Redesigning a minibinder against an RRM domain

The target is the RRM domain of Multiple RNA-binding domain-containing protein 1 from Kluyveromyces lactis.

Target sequence: VSIFIKNLNFSTTSQQLTEKFKPFNGFVVAQVKTKPDPKQPGKTLSMGFGFAEFKTKEQANAVISAMEGTILDGHKLQLKLSHR

Starting binder: SAEVERRLALVDALGPLARRASPRARRMYRRTRRLARESPERYQRGMNNLAEMIYVGDNPEEDD

Structure prediction before any mutation:
């Protein structure tokens, strides 16, 4: 079950998301959505949003309730269930 | 500028998904693309709203 995470600082990394979400029961993976930088080969740009996946909807809902509005890199996180 | 080109590349990565998602997402894609030149803050909000329309659906409040 995927959680959509919006309002990420452009500097926030997939490792930082993983560290924030890994302690929750049912954690599978977290990633920032990125694309290659067209001006710097070998570099990537954050799209400002990402995803966290959990094993069950109940676990995902518990994470949303616990993490909604928390601050990461100065930005208030907003989380919602995703249909991806 | 290089910054505008980077913003355009990111929003354009969402263009095909926006066109498949809904008419509202297509309008938000076009607005966000315009903002890539005009305002980094508004562009960032547009990118977040667009991604939500694509990956969560049409449950967000309408864009005013």
């Amino acid at each position: 079950v995927s959680i959509f995470i919006k309002n990420l600082n452009f500097s926030t990394t997939s490792q930082q998301l993983t560290e924030k979400f890994k302690p929750f029961n049912g954690f599978v993976v977290a990633q920032v959505k990125t694309k290659p930088d067209p001006k710097q080969p070998g570099k990537t740009l954050s799209m400002g949003f990402g995803f966290a996946e959990f094993k069950t909807k109940e676990q995902a809902n518990a994470v949303i309730s616990a993490m909604e509005g928390t601050i990461l890199d100065g930005h208030k996180l907003q989380l919602k269930l995703s249909h991806r | 500028s290089a910054e505008v080109e980077r913003r355009l590349a990111l929003v354009d990565a969402l263009g095909p998904l926006a066109r498949r998602a809904s008419p509202r997402a297509r309008r938000m894609y076009r607005r966000t693309r315009r903002l890539a030149r005009e305002s980094p803050e508004r562009y960032q909000r547009g990118m977040n709203n667009l991604a939500e329309m694509i990956y969560v659906g049409d449950n967000p409040e309408e864009d005013d």

All structures and outcomes here are computed rather than measured, with each effect judged by comparing predicted interfaces.

Q: What does E5Y+A9L+L10I, in the binder's first helix, do to the starting design?

A: The variant outperforms it in silico and becomes the incumbent, the design on which further replacements are made. Y5 trades a salt bridge with target K39 for a hydrogen bond to target D37, which loses its salt bridge with binder R6. The larger L9 reaches target K35 as well as P38, while I10 keeps target L45 and M47 but leaves K35. Extra nonpolar contact may outweigh the lost charge pairs, though no single replacement can be credited.

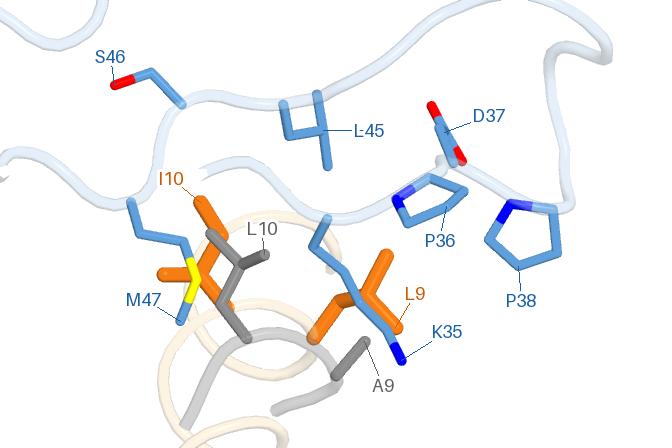
L10I and A9L, with old side chains in gray and new ones in orange, beside target residues in blue, including K35, P38, L45 and M47. The close-ups each come from a single predicted structure, whose polar contacts are dashed; a bond that most other predictions lack is treated as absent in the text.

Q: How does R6K+E52D+Y55M, spanning helices 1 and 3, compare?

A: Predicted affinity is much lower, and the incumbent stays. Binder K6 still touches target L45. D52 keeps the salt bridges to target K6 and K80 but no longer rests against F4 and K80. M55 meets target F4, F49 and F51 as the tyrosine did, yet loses the backbone hydrogen bond to S82. Methionine may fit this aromatic patch less well than a ring, although the effects are not separated here.

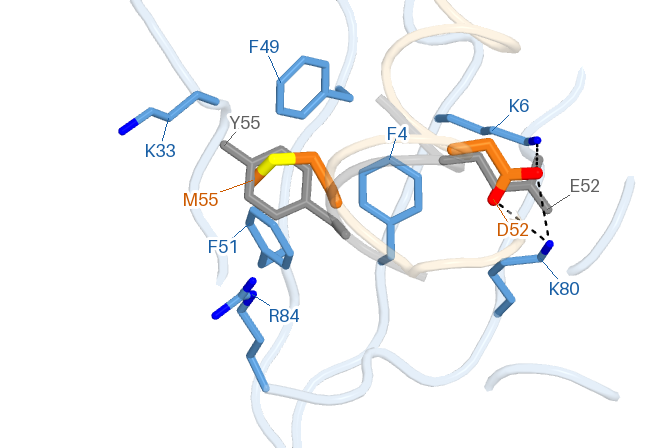
Y55M and E52D near target F4, K6, F49, F51 and K80.

Q: What happens with Q44H in helix 3?

A: It underperforms in silico and is set aside. Histidine still lies against target F10 but lacks glutamine's hydrogen bond to the target L8 backbone. Nearby, binder Y43 loses target F10, and binder N48 loses a hydrogen bond to target N7. The fit along this target loop seems to loosen.

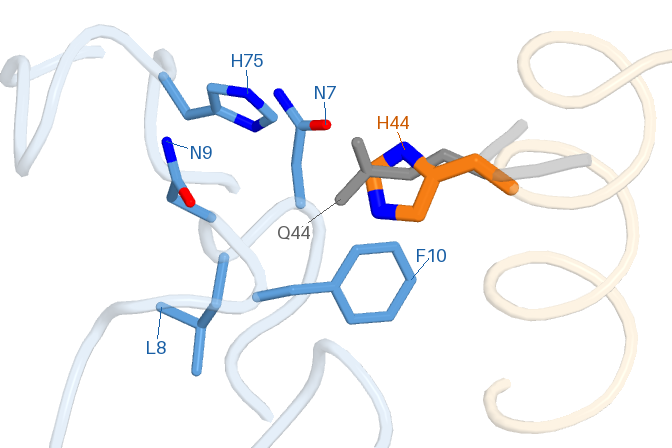
Q44H beside target N7, L8, N9, F10 and H75.

Q: What is the effect of Y5N in helix 1?

A: Predicted affinity is lower, so Y5 stays. The tyrosine hydrogen-bonds to target D37 and lies along K39, whereas asparagine only grazes K39. Although it can form hydrogen bonds, asparagine is probably too short to engage this loop.

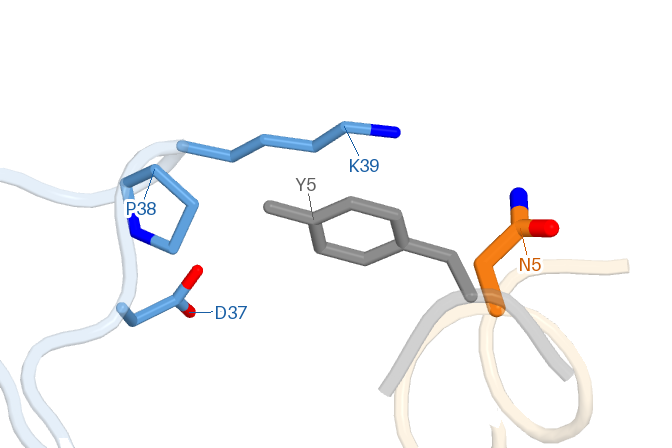
Y5N with target D37, P38 and K39.

Q: How does A13Q+Y43W+Y55M fare?

A: This variant underperforms by a wide margin in silico and is dropped. In helix 1, Q13 adds target M47 to its contact with K35, and in helix 3, W43 stays against target F10. M55 again loses the backbone hydrogen bond to target S82, and the bonds from binder Y5 and Q44 to the target also disappear. Y55M is common to both large setbacks so far, which casts suspicion on it without isolating it.

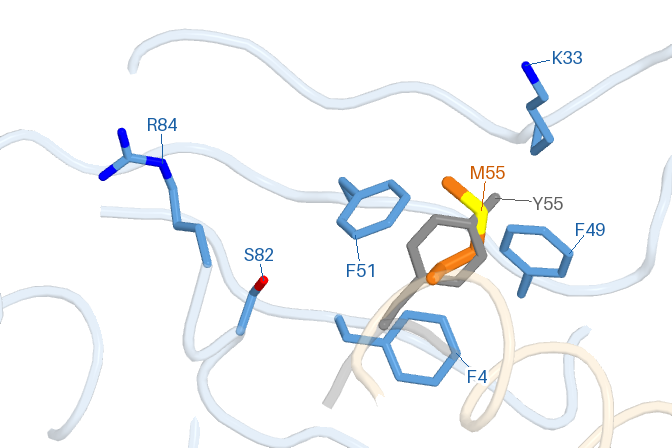
Y55M among target F4, F49, F51 and S82.

Q: What follows from Y43F, which removes a hydroxyl in helix 3?

A: Predicted affinity is higher, making this the new incumbent. Either ring contacts target F10, but binder I10 now touches F10 too. A purely nonpolar ring may suit this hydrophobic cluster better. The I10 contact also appears in variants that underperform, so it is not a full explanation.

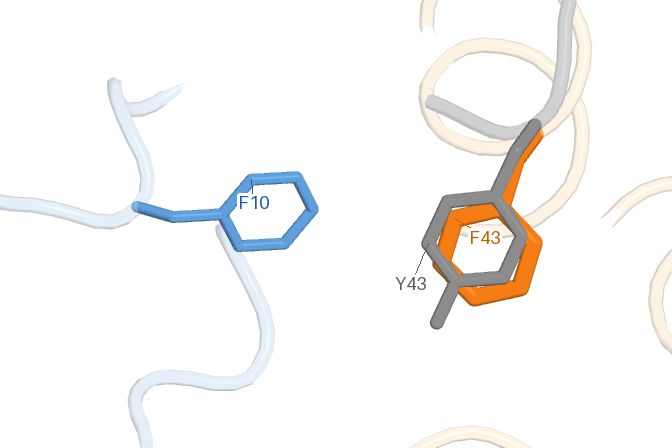
Y43F next to target F10.

Q: Where does A13G+Q44R+N48A stand against the incumbent?

A: It underperforms in silico and is not kept. Position 13 only brushes the target before and after. R44 gains target H75 and a hydrogen bond to N7, but gives up the bond to the L8 backbone. A48 still touches target K6 but cannot make asparagine's hydrogen bonds to N7. Losing bonds to the loop backbone is a plausible cost, and glycine may also destabilize helix 1.

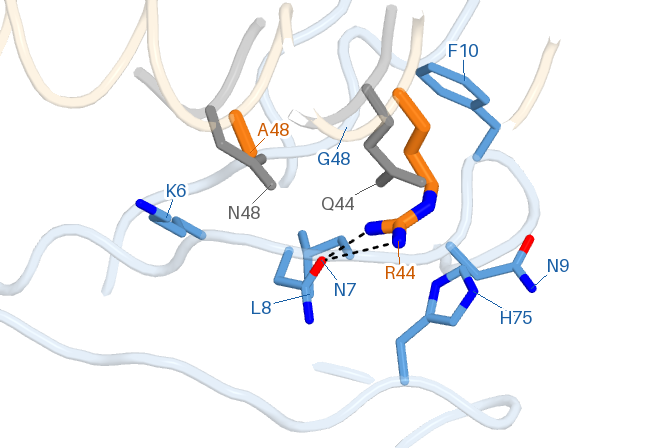
Q44R and N48A with target K6, N7, L8, F10 and H75.

Q: What about N59E, in the loop after the binder's third helix?

A: Predicted affinity is essentially unchanged, and N59 is retained. Neither side chain makes a lasting contact with the target, which probably explains why the added charge matters little. Binder V56 loses its backbone hydrogen bond to target H83 without evident cost.

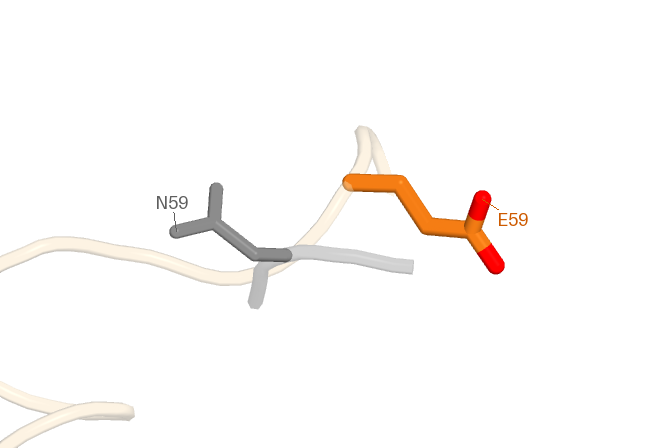
N59E, with the old binder laid onto the new pose and no target residue close enough to draw.

Q: How does the design respond to V56N in helix 3?

A: Its predicted affinity is lower, so valine remains. V56 sits against target F4 and K80. Asparagine leaves them and hydrogen-bonds to target S82 and the backbones of L81 and H83, while binder Y55 loses its F4 contact and its bond to S82. Polar groups must shed water to pair up, so the new bonds may not repay the lost nonpolar contact.

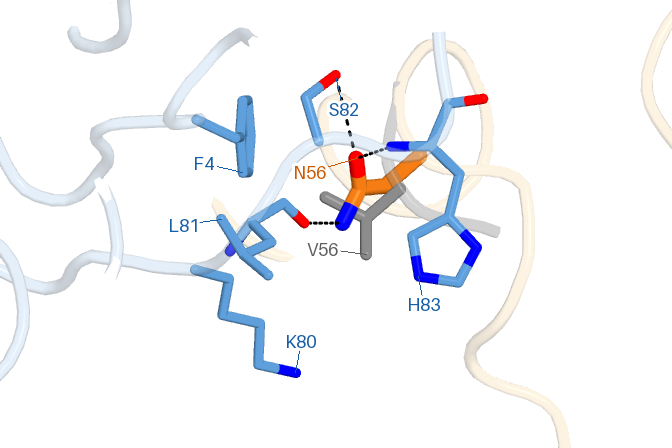
V56N near target F4, K80, L81, S82 and H83.

Q: What does N48H do in the same helix?

A: It underperforms heavily in silico, leaving the incumbent in place. Histidine keeps contact with target K6 and N7, including a hydrogen bond to N7, but bonds to the backbone of target G48 instead of that of N7. The bulkier ring may fit poorly where asparagine reaches the N7 backbone, though this modest exchange hardly explains so large a drop.

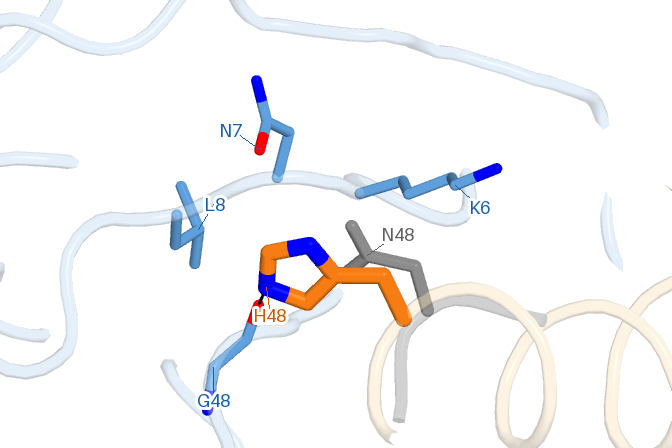
N48H beside target K6, N7, L8 and G48.

Q: What comes of Y5E+L9A+V11A, all in helix 1?

A: Predicted affinity is lower, and the variant is discarded. E5 restores the salt bridge to target K39 but loses the hydrogen bond to D37. A9 retains target K35 and P38 without reaching D37 and L45 as leucine does. Position 11 has no stable target contact either way. The smaller side chains at 5 and 9 likely cover this surface less well.

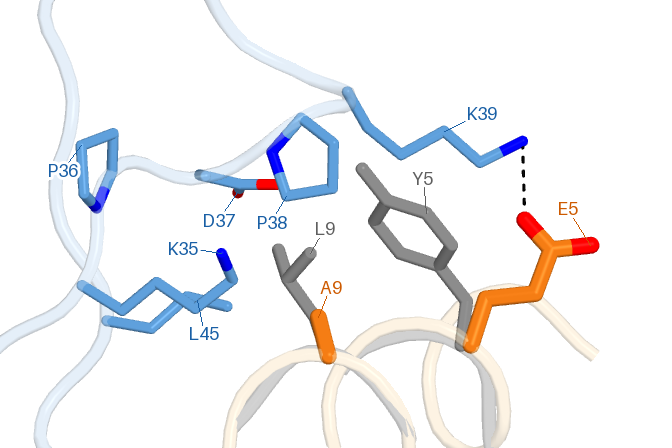
L9A and Y5E with target K35, D37, P38, K39 and L45.

Q: How does Y55S in helix 3 compare?

A: Predicted affinity is far lower, and Y55 stays. Serine has no persistent contact with the target, giving up F4, F49 and F51 along with the backbone hydrogen bonds to S82 and H83. Binder E52 also loses target F4, and binder V56 its bond to H83. This single replacement suggests that the large ring anchors the region and holds the neighboring backbone in position.

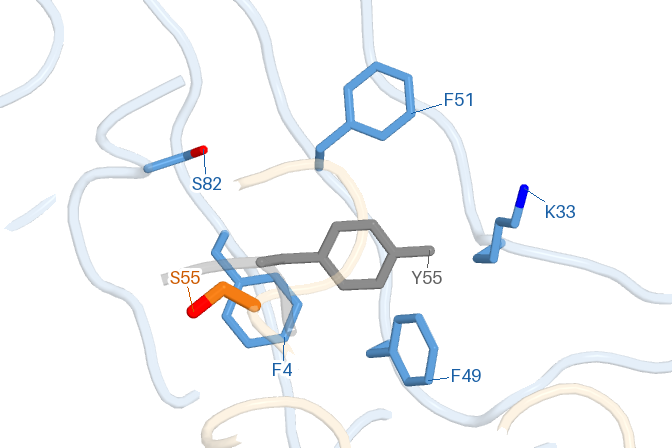
Y55S among target F4, K33, F49, F51 and S82.

Q: What happens when Y5E+L9A+I10L returns these positions to their starting residues?

A: The result greatly underperforms the incumbent in silico and is not adopted. Salt bridges return from binder E5 to target K39 and from binder R6 to target D37. However, A9 touches only target P38, and L10 keeps target L45 and M47 but loses F10. The drop exceeds that of Y5E+L9A+V11A, hinting that isoleucine matters at 10, although those variants also differ at 11.

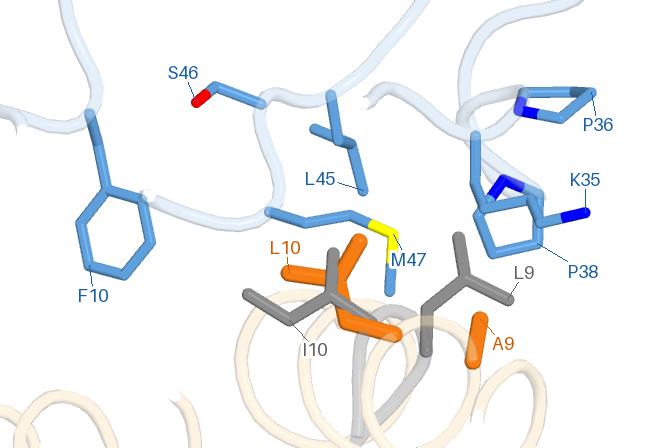
I10L and L9A near target F10, K35, P38, L45 and M47.

Q: What is the outcome of R6Y+L14P+A51S?

A: It underperforms severely in silico and is dropped. In the incumbent, R6 touches target L45, L14 meets target M47 and F49, and A51 faces target F4 and F49. The variant cannot be placed reliably on the target, so there are no new contacts to interpret. Proline in helix 1 is a natural suspect because it breaks helical hydrogen bonding, but the other replacements may contribute.

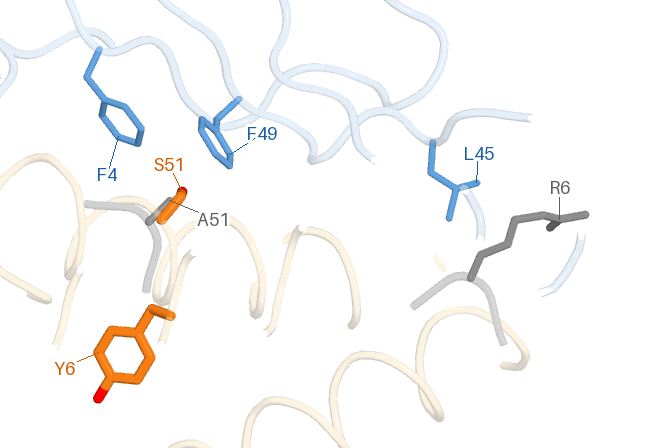
A51S and R6Y with target F4, L45 and F49.

Q: How does V11A+Q44H+A51G fare?

A: It outperforms the incumbent in silico and takes its place. Position 11 still has no stable target contact, and G51 only skims target F4 and F49, where alanine sat more snugly. This time H44 preserves the hydrogen bond to the target L8 backbone while touching N7 and F10. Binder N48 exchanges a bond to target N7 for one to the G48 backbone, keeping its bond to the N7 backbone, and binder N49 bonds to target K6. Since Q44H alone underperforms in an earlier design, context appears to matter. Glycine may let helix 3 settle differently, but no variant isolates that effect.

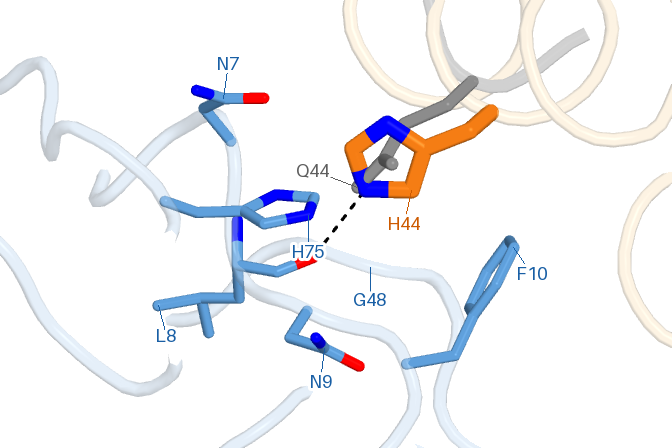
Q44H beside target N7, L8, F10, G48 and H75.

Q: What does the charge reversal E52K do in helix 3?

A: The variant is about level in silico, and the incumbent keeps E52. Lysine holds the contact with target F4 but loses the salt bridges to K6 and K80, and binder N49 loses its bond to K6. Binder D64 forms a new salt bridge with target K6, which may compensate. The F4 contact, kept here but lost in the variant containing E52D, may matter more than the charge.

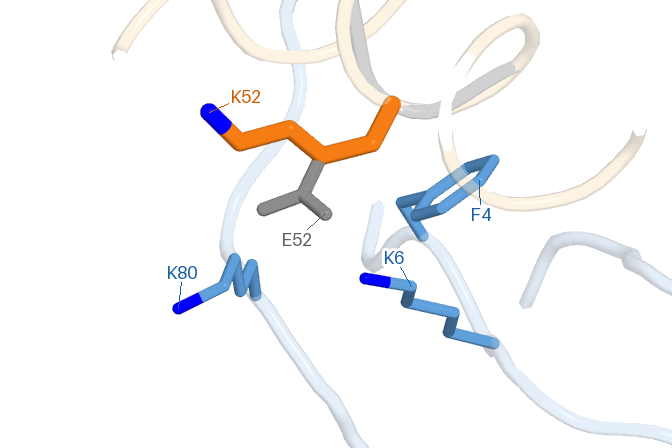
E52K with target F4, K6 and K80.

The best design overall carries E5Y+A9L+L10I+V11A+Y43F+Q44H+A51G. Its interface is confidently modelled, and its predicted affinity is far higher than that of the start.

Final binder: SAEVYRRLLIADALGPLARRASPRARRMYRRTRRLARESPERFHRGMNNLGEMIYVGDNPEEDD

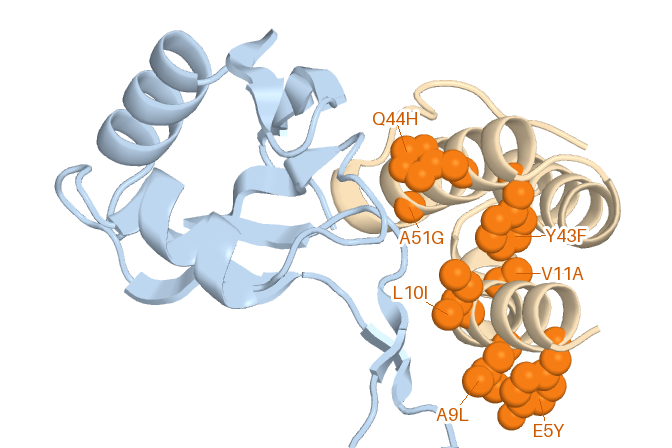
The whole final complex, with the target in pale blue, the binder in pale orange and side chains that differ from the start as orange spheres.

The predictions favor a binder that covers the target's aromatic strand surface, F4, F49 and F51, with a large ring at position 55, supported by nonpolar V56 and L14. On helix 1, they favor tyrosine at 5 for the target loop from D37 to K39, together with leucine at 9 for target K35 and P38 and isoleucine at 10 for target F10, L45 and M47. At binder position 43, phenylalanine is preferred to tyrosine against target F10.

The favored polar contacts reach the target's backbone: asparagine at 48 bonds to N7, and position 44 bonds to L8, through glutamine or, in the right context, histidine. Charge appears flexible at binder positions 52 and 59. The predictions argue against shrinking Y55 or Y5, putting asparagine at 56 or histidine at 48, trading nonpolar coverage on helix 1 for salt bridges and, more tentatively, placing proline within that helix.